Scientist: The surface in question is a mostly helical face, mixing nonpolar and charged side chains, on the Mos1 transposase HTH domain-containing protein from Aromia moschata. The binder covering it is an antibody Fv.

The target, possibly a single domain, is: MQRWLEQRMAIKFCVKLEKSAAETIPMLKKAFGVDCLSDRQIFRWQKAFAEGREDVNDDNRVGRPSISSSDDNVKQI

The starting design is: VH: EVQLVQSGAEVKKPGESLKISCKASGYSFTSTWIGWVRQMPGKGLEWMGIIYPDGDYIRYSPSFQGQVTISADKSISTAYLQWSSLKASDTAMYYCARTDPKYPVFVYWGQGTLVTVSS VL: DIQMTQSPSSLSASVGDRVTITCQASQDTDGYVNWYQQKPGKAPKLLIYDDDKLQTGVPSRFSGSGSGTDFTLTISSLQPEDIATYYCQQNFFSDGSTFGQGTKVEIK

Folding the sequences together gives this model.
């Protein structure tokens, strides 16, 4: 399992536990240490999963999501 | 209601130590982050660093790394900013601020602690 | 580290004027920019978060826009109570944060 995929799955798990972004970030840092995704990357995945994304694979649009102006969640996050 | 109450104004001499406090109430202290912001007289806001009180995750601004210590005591819902040896250039207003749980933004601010360092 | 450069450093405008303050990041923030208002002797107050979201209780004449490296705070019709210094901020928990140097707004 790729290290990034493992972290995305961990973020999705935190979302299912109803953890906030502020809570999720330190949990990831504790679990993954120096290999942890940046806070910005954790936040993007957390927000995407919280808004209904299920797919943990391949993210073609890593840029900043704009949920209010995004054409939904087609940013693949 | 969320409140951040800071310790009172300080008048110190160069070389003295100081620890100022920011007591949080109205929310779960370990649920989000607390940052520290300096404002020198007549100047802008400067981000000094941030702490997640549960687990001691701390990030300093490069300008403040090694100059101050940020800490927290979760048993009394209090964050701290500390100097081992004050300089006259540390004269400033110091704010603590709490992030929102969902967004990386300082929504709630302490009232500020004025620190004056003079001989 | 991302630097935030605000323009202008000060401005003077009449009541009712549209006021625009810009903030330029030294690199793509890949995150959200916040705007704060500060009156003398007071703690900063949140106006805009996540580039363009209005904080609860903030008048609708305030708006934020921008992306990438260029961000703007707009006051559509300046009011006397809007005299303050305004700061942009890029902030992302332990990834780090920086404020712009501030823009002082005065009434003519």
């Amino acid at each position: 399992m790729q290290r990034w995929l493992e972290q995305r799955m961990a973020i999705k798990f935190c979302v299912k536990l109803e953890k906030s972004a502020a809570e999720t970030i330190p949990m990831l840092k504790k679990a993954f240490g120096v290999d942890c995704l940046s806070d910005r990357q954790i936040f993007r995945w957390q927000k995407a999963f919280a808004e209904g994304r299920e797919d943990v694979n391949d993210d073609n649009r890593v840029g900043r999501p704009s949920i209010s102006s995004s054409d939904d969640n087609v940013k693949q996050i | 209601e969320v409140q951040l109450v800071q310790s009172g104004a300080e008048v110190k001499k160069p070389g003295e130590s100081l620890k100022i406090s920011c007591k949080a109430s109205g929310y779960s202290f370990t649920s989000t982050w607390i940052g520290w912001v300096r404002q020198m007289p007549g100047k802008g806001l400067e981000w000094m660093g941030i702490i997640y009180p549960d687990g001691d995750y701390i990030r300093y601004s490069p300008s403040f790394q090694g100059q101050v210590t940020i800490s927290a005591d979760k048993s009394i819902s209090t964050a701290y900013l500390q100097w081992s040896s004050l300089k006259a250039s540390d004269t400033a207003m110091y704010y603590c601020a709490r992030t929102d749980p969902k967004y990386p933004v300082f929504v709630y601010w302490g009232q500020g602690t004025l620190v004056t360092v003079s001989s | 580290d991302i630097q935030m450069t605000q323009s202008p450093s000060s401005l003077s405008a009449s009541v009712g004027d549209r006021v625009t303050i810009t903030c330029q990041a030294s690199q793509d923030t890949d995150g959200y920019v916040n705007w704060y208002q500060q009156k003398p002797g007071k703690a900063p107050k949140l106006l805009i978060y996540d580039d363009d979201k209005l904080q609860t209780g903030v008048p609708s004449r305030f708006s934020g826009s921008g992306s990438g490296t260029d961000f703007t705070l707009t006051i559509s019709s300046l009011q006397p109570e809007d005299i303050a210094t305004y700061y942009c901020q890029q902030n992302f928990f332990s990834d780090g944060s920086t404020f712009g140097q501030g823009t002082k707004v005065e009434i003519k």

Colleague: Both the structures and the verdicts on whether binding rises, falls or holds are computed, not measured. Numbering is sequential along each chain. H: and L: mark the antibody's heavy and light chains, and unprefixed residues are the target's. The baseline is the best design so far.

Scientist: Take H:P104->K + L:D30->G. The proline rests on F43, and the aspartate forms a salt bridge and a backbone hydrogen bond with R44. What is the predicted effect on binding?

Colleague: Decline, and a large one. The model cannot place this variant reliably, so its contacts are unknown. Putting a charge beside F43 or removing the partner of R44 could each be costly.

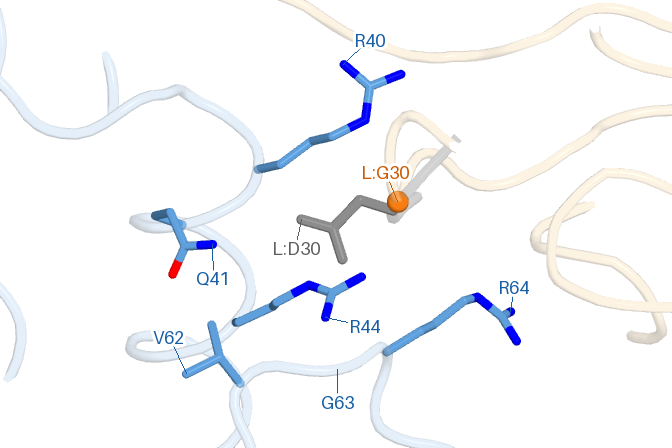
L:D30->G near R40, R44 and R64, with the variant laid onto the earlier pose, the old side chain gray, the new one orange and target residues blue. Dashes in these pictures mark polar contacts in a single prediction; some don't hold up in repeat predictions, and the text doesn't count them.

Scientist: Would H:Y57->F + L:D95->K hurt? The tyrosine touches P26, K29 and K30, hydrogen bonding to the K30 backbone. The aspartate lies against S38 and D39, with hydrogen bonds to D39 and R40 and a salt bridge to R40.

Colleague: Yes, it's predicted to hurt. H:F57 loses K30, and L:K95 keeps only D39. The missing hydroxyl and the reversed charge near R40 are both plausible causes.

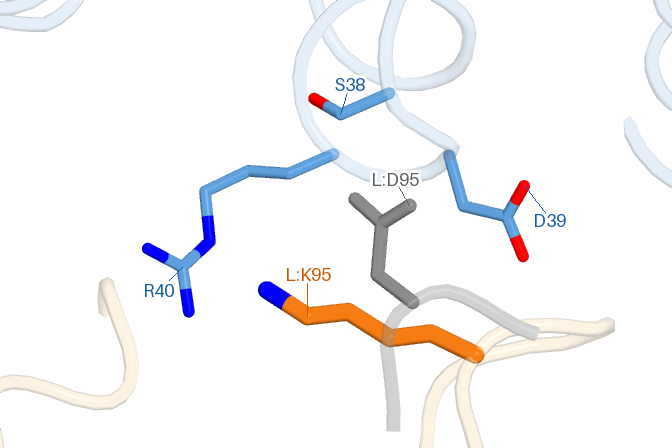
L:D95->K beside S38, D39 and R40.

Scientist: In H:Y52->F + L:Y32->I, the heavy-chain tyrosine sits on P26 and the light-chain one on F43 and R64. Is this variant predicted to be a poorer binder?

Colleague: No, a better one, and it becomes the baseline. H:F52 touches E23 as well as P26, L:I32 keeps F43 but leaves R64, and L:D95 gains a salt bridge to K29. Purely nonpolar side chains may fit better over P26 and F43, though neither substitution can take the credit alone.

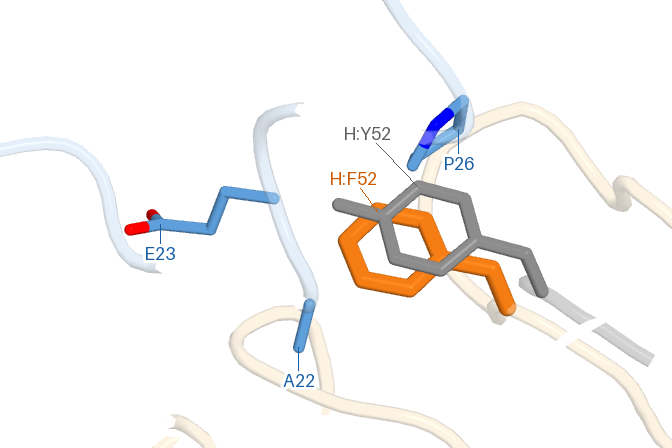
H:Y52->F beside A22, E23 and P26.

Scientist: Is H:P104->H, replacing the proline against F43, expected to improve on the baseline?

Colleague: No, it's a predicted step backward. Histidine still meets F43, but the pose shifts, H:Y103 leaves F43 and L:F93 leaves A22. Proline's compact, rigid ring probably helps seat this CDR-H3 loop.

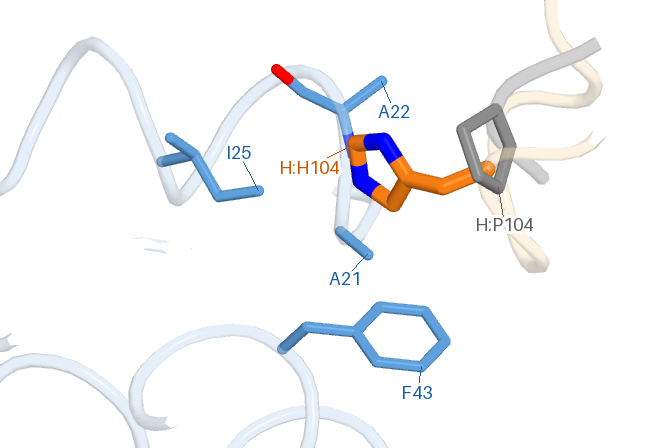
H:P104->H near A21, A22, I25 and F43.

Scientist: L:S94 hydrogen bonds to D39 through both backbone and side chain. Is L:S94->K predicted to be beneficial, detrimental or neutral?

Colleague: Detrimental. Only the backbone bond survives, and the bridge from L:D95 to K29 goes too. Lysine forms no salt bridge with D39, so a short hydroxyl seems to suit this spot better than a long, oppositely charged chain.

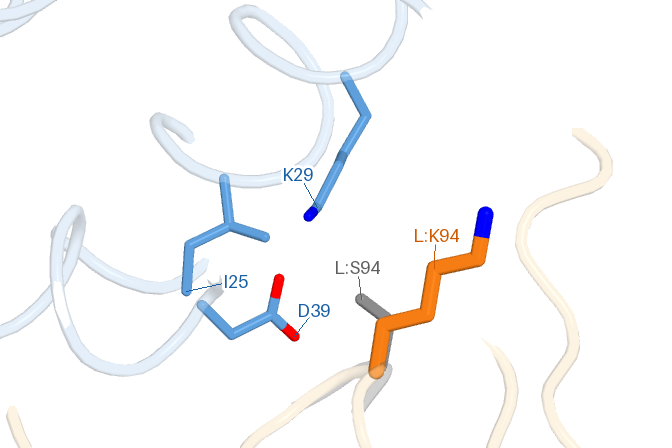
L:S94->K near I25, K29 and D39.

Scientist: H:K102 only grazes A21 and F43. A verdict on the predicted effect of H:K102->D?

Colleague: Improvement, so it joins the baseline. The aspartate touches S20, hydrogen bonds to the A21 backbone, and holds K47 through a salt bridge and a backbone hydrogen bond. H:Y103 now reaches K47 too, while L:D50 gives it up. A carboxylate likely suits both that lysine and the start of the helix at A21, where backbone amides are typically exposed.

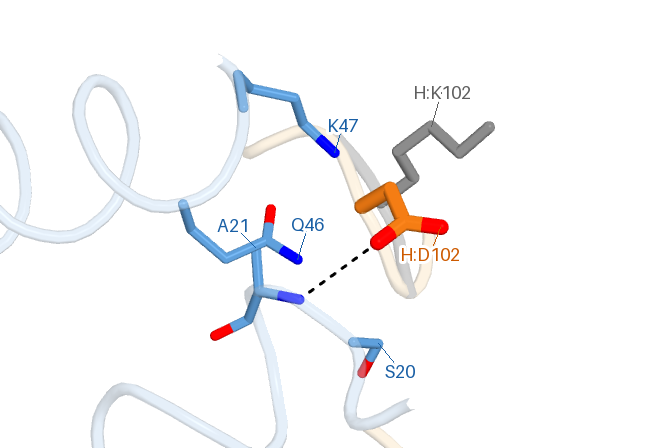
H:K102->D among S20, A21, Q46 and K47.

Scientist: Would H:Y103->S + L:F93->G weaken binding? The tyrosine lies against F43 and K47, the phenylalanine against A22 and I25.

Colleague: Yes, severely, according to the prediction. H:S103 keeps only F43, L:G93 merely brushes D39, and both H:P101 and H:D102 lose S20. Removing both rings probably leaves much of the nonpolar surface uncovered.

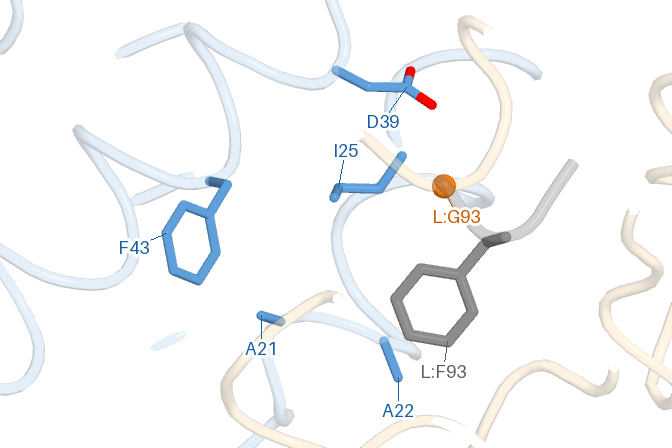
L:F93->G near A22, I25, D39 and F43.

Scientist: Is H:Y103->S alone, replacing that same ring on F43 and K47, a poorer binder than the baseline?

Colleague: Yes, it's modelled as poorer, though less so than the pair, which suggests L:F93->G added its own cost. Serine hardly reaches F43, and H:D102 loses its hold on K47. The ring may help position that lysine for the aspartate.

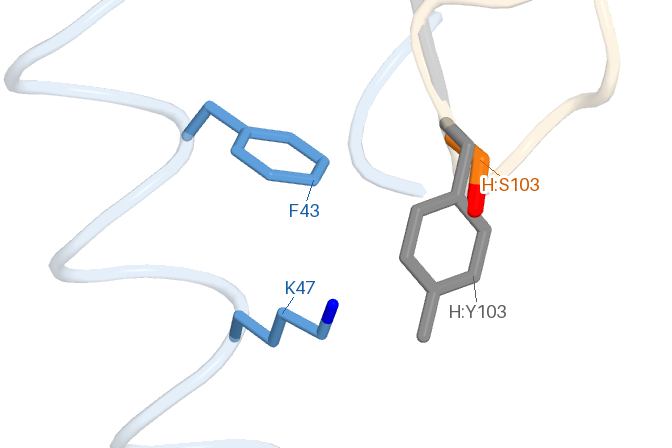
H:Y103->S beside F43 and K47.

Scientist: L:D51 has no lasting target contact in the baseline. Is L:D51->E a predicted improvement?

Colleague: No, roughly equal, so the baseline stays. Glutamate finds no steady partner either, which probably explains why the extra length matters little. A backbone hydrogen bond from L:G31 to R44 disappears without evident cost.

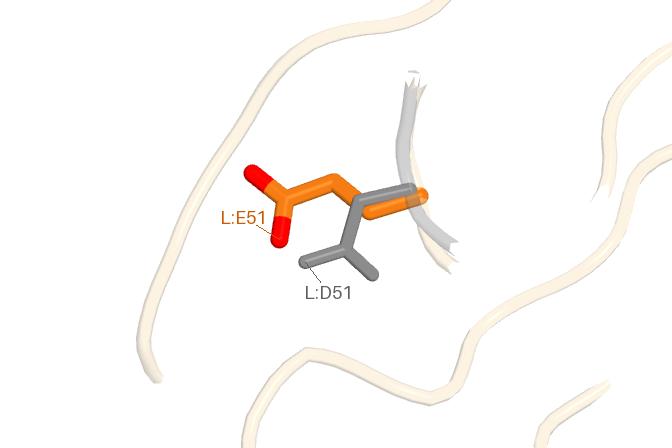
L:D51->E, with no target residue close enough to be drawn.

Scientist: Which label do the predictions give H:D102->Y + L:D95->T? H:D102 engages S20, A21 and K47, while L:D95 bridges to K29 and hydrogen bonds with D39.

Colleague: Strongly detrimental. H:Y102 touches only S20, and L:T95 holds D39 but loses K29. L:D50 pairs with K47 again, evidently without compensating. Losing both acids' salt bridges is a likely cause, though their shares are unclear.

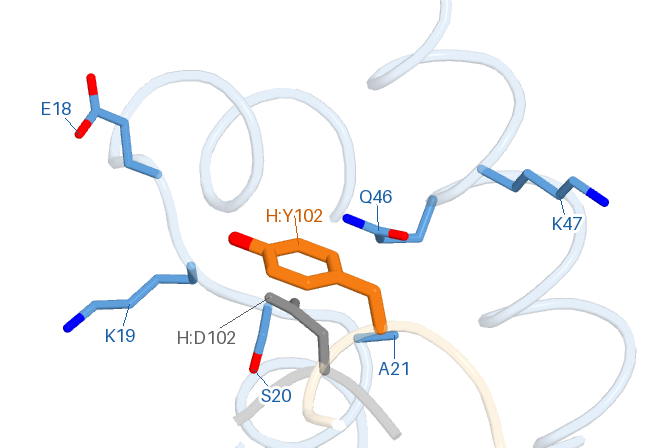
H:D102->Y near S20, A21, Q46 and K47.

Scientist: In H:G55->M + L:D95->E, the glycine has no steady contact, and the aspartate is the one on K29 and D39. What's the predicted consequence?

Colleague: None, near enough, and neither is kept. Glutamate preserves the K29 bridge and the D39 hydrogen bonds, as a similar acid might. Methionine reaches P26, M27 and K30, but that extra contact brings the pair no clear gain.

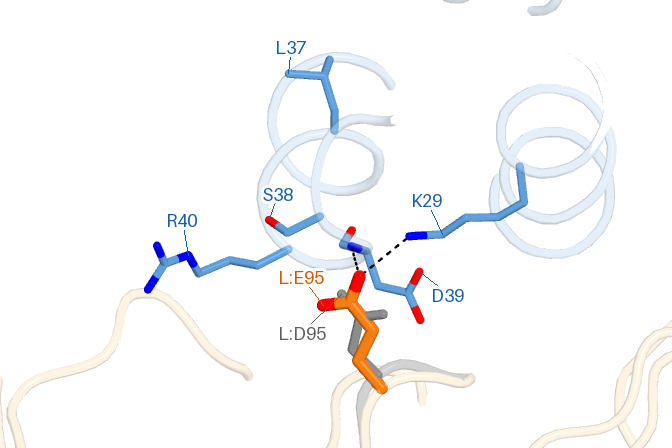
L:D95->E near K29, S38, D39 and R40.

Scientist: Would H:D102->L by itself hurt, replacing the aspartate at S20, A21 and K47?

Colleague: Yes, it's expected to. Leucine only skims S20, A21 and F43, and K47 is out of contact with it. It is close to aspartate in size but cannot form side-chain hydrogen bonds or salt bridges, so this site appears to need polar chemistry.

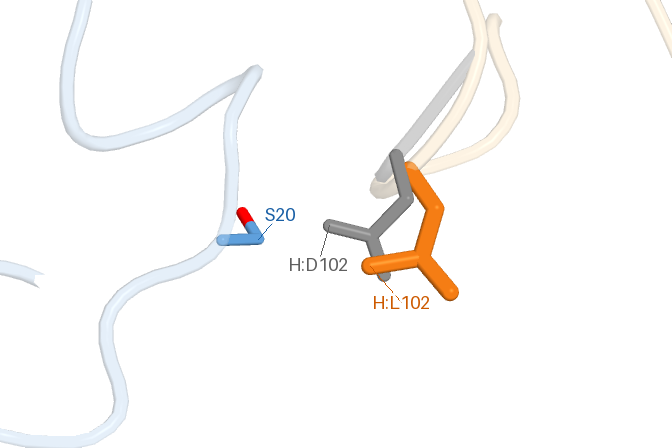
H:D102->L near S20, with the old binder laid onto the new pose.

Scientist: Back to the proline on F43: is H:P104->Y predicted to be a poorer binder?

Colleague: Yes, far poorer. The pose moves, and tyrosine lands on I25 instead of F43. L:F93 loses A22, and L:S94 loses its side-chain bond to D39. As with histidine, the larger ring seems to displace the binder from its seat.

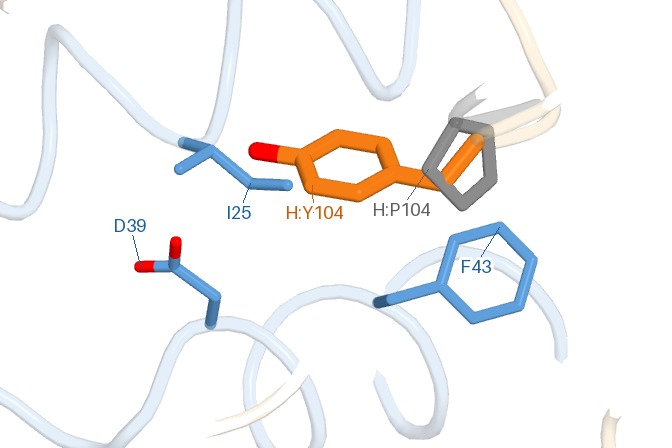
H:P104->Y near I25, D39 and F43.

Scientist: Neither old residue in H:G55->M + H:V105->A touches the target consistently. Do the predictions put this variant ahead?

Colleague: No, about level, so the baseline is unchanged. Methionine again lies across P26, M27 and K30, and alanine makes no steady contact. Both variants with this methionine come out even, which suggests it is tolerated but adds little.

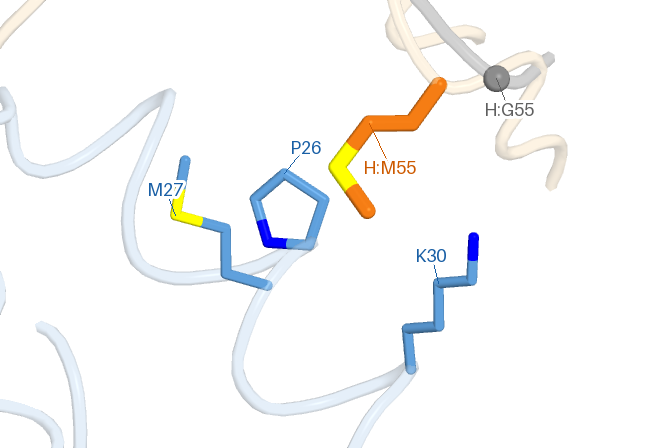
H:G55->M beside P26, M27 and K30.

Scientist: Choose a predicted label for H:D102->N + L:I32->W. The aspartate meets S20, A21 and K47, and the isoleucine now rests against R40 and F43.

Colleague: Detrimental. Asparagine keeps S20 and the hydrogen bonds to A21 and K47, but not the salt bridge. Tryptophan touches F43 and R44, while the bridges from L:D50 to R44 and L:D95 to K29 vanish. The lost charge, the added bulk or both could be responsible.

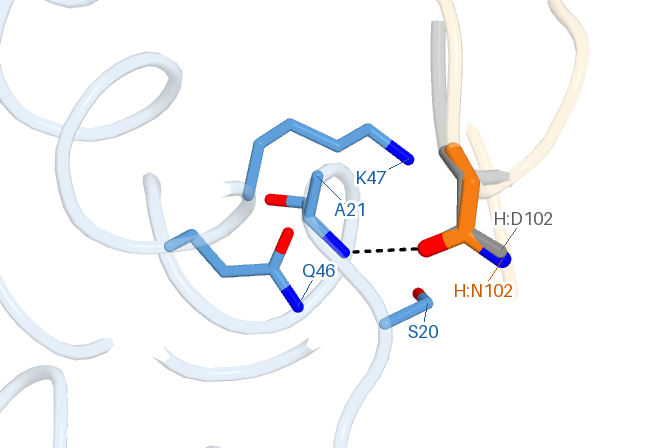
H:D102->N among S20, A21, Q46 and K47.

Scientist: A verdict on the prediction for H:D102->W + L:D30->W? The first aspartate holds S20, A21 and K47; the second touches R40 and bridges to R44.

Colleague: Decline. H:W102 lies against K19, S20 and Q46, and L:W30 against R40, R44 and G63, but the aspartates' salt bridges and hydrogen bonds are gone. Broad ring contact apparently cannot replace charge pairing on this basic surface.

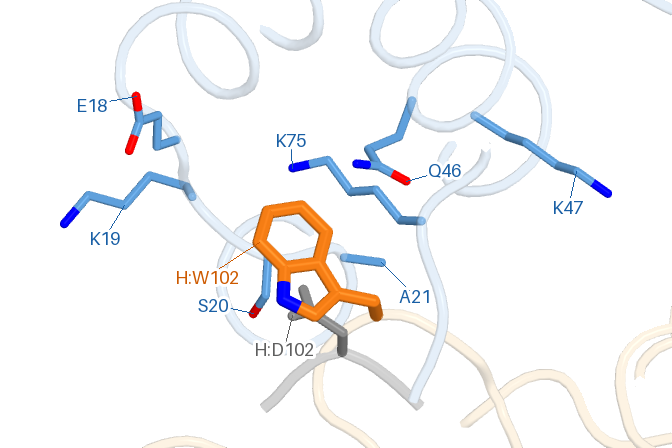
H:D102->W near K19, S20, Q46 and K47.

Scientist: Would H:F52->L + L:F93->Y do harm? H:F52 covers E23 and P26, and L:F93 covers A22 and I25.

Colleague: Yes, a large loss is predicted. Leucine keeps only P26, tyrosine retains A22 and I25, and H:W33 slips off I25. Those modest changes don't explain so steep a drop. The hydroxyl may sit badly in a nonpolar spot, or H:52 may need its ring.

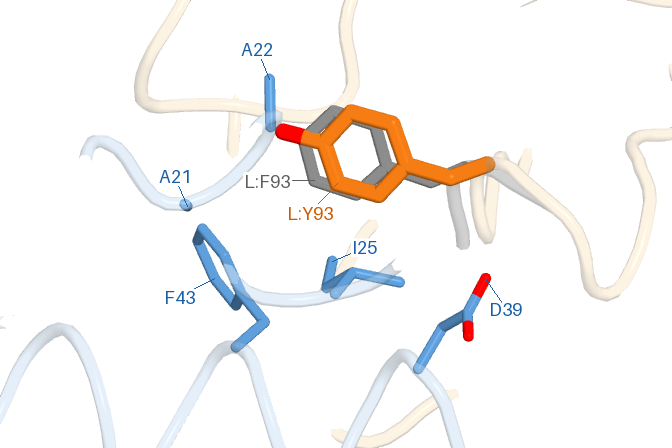
L:F93->Y near A22, I25, D39 and F43.

Scientist: Is L:F93->K, replacing that ring on A22 and I25, expected to be a poorer binder?

Colleague: Yes, much poorer. Lysine finds no stable contact, the pose shifts, and H:D102 loses S20 and K47. The phenylalanine seems to be a hydrophobic anchor on which the heavy chain's contacts also depend.

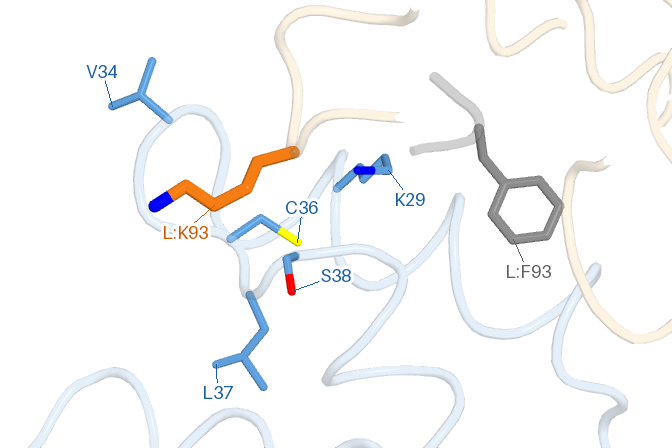
L:F93->K near K29, V34, C36, L37 and S38, with the old binder laid onto the new pose.

Scientist: Which design comes out best overall?

Colleague: The one carrying H:Y52->F + L:Y32->I + H:K102->D. It is predicted to bind far better than the start, with moderate confidence in the modelled interface.

Its sequence is: VH: EVQLVQSGAEVKKPGESLKISCKASGYSFTSTWIGWVRQMPGKGLEWMGIIFPDGDYIRYSPSFQGQVTISADKSISTAYLQWSSLKASDTAMYYCARTDPDYPVFVYWGQGTLVTVSS VL: DIQMTQSPSSLSASVGDRVTITCQASQDTDGIVNWYQQKPGKAPKLLIYDDDKLQTGVPSRFSGSGSGTDFTLTISSLQPEDIATYYCQQNFFSDGSTFGQGTKVEIK

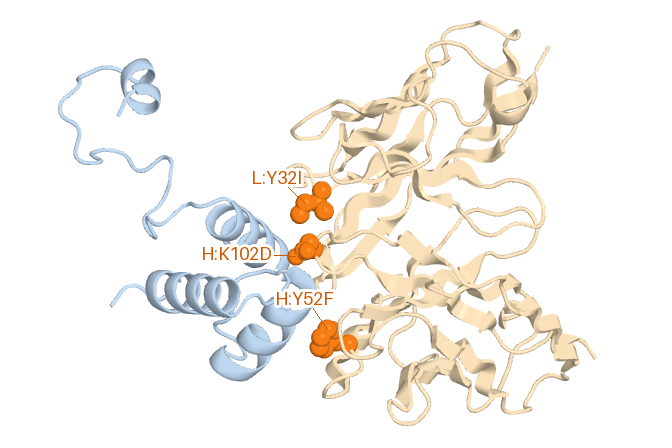
The whole final complex, with the target pale blue, the binder pale orange and the side chains that differ from the start as orange spheres.

Scientist: So what does this target want from a binder?

Colleague: The predictions favor nonpolar cover over A22, I25, P26 and F43. That means phenylalanine at L:93, an aromatic ring at H:103 and compact proline at H:104. H:F52 and L:I32 help as a pair, and H:W33 also covers this patch, though it is never varied.

Around that, they favor acids facing the target's basic residues. The clearest case is aspartate at H:102, which meets both K47 and the A21 backbone. L:D30 at R44 and an acid at L:95 near K29 fit the pattern, although they change only alongside other substitutions. D39 is better served by serine than lysine at L:94.

The predictions argue against larger rings at H:104, lysine at L:93, shrinking H:103 to serine, and trading the paired acids for hydrophobic bulk. Lengthening the side chain at H:55 or L:51 appears tolerated, but brings no expected gain.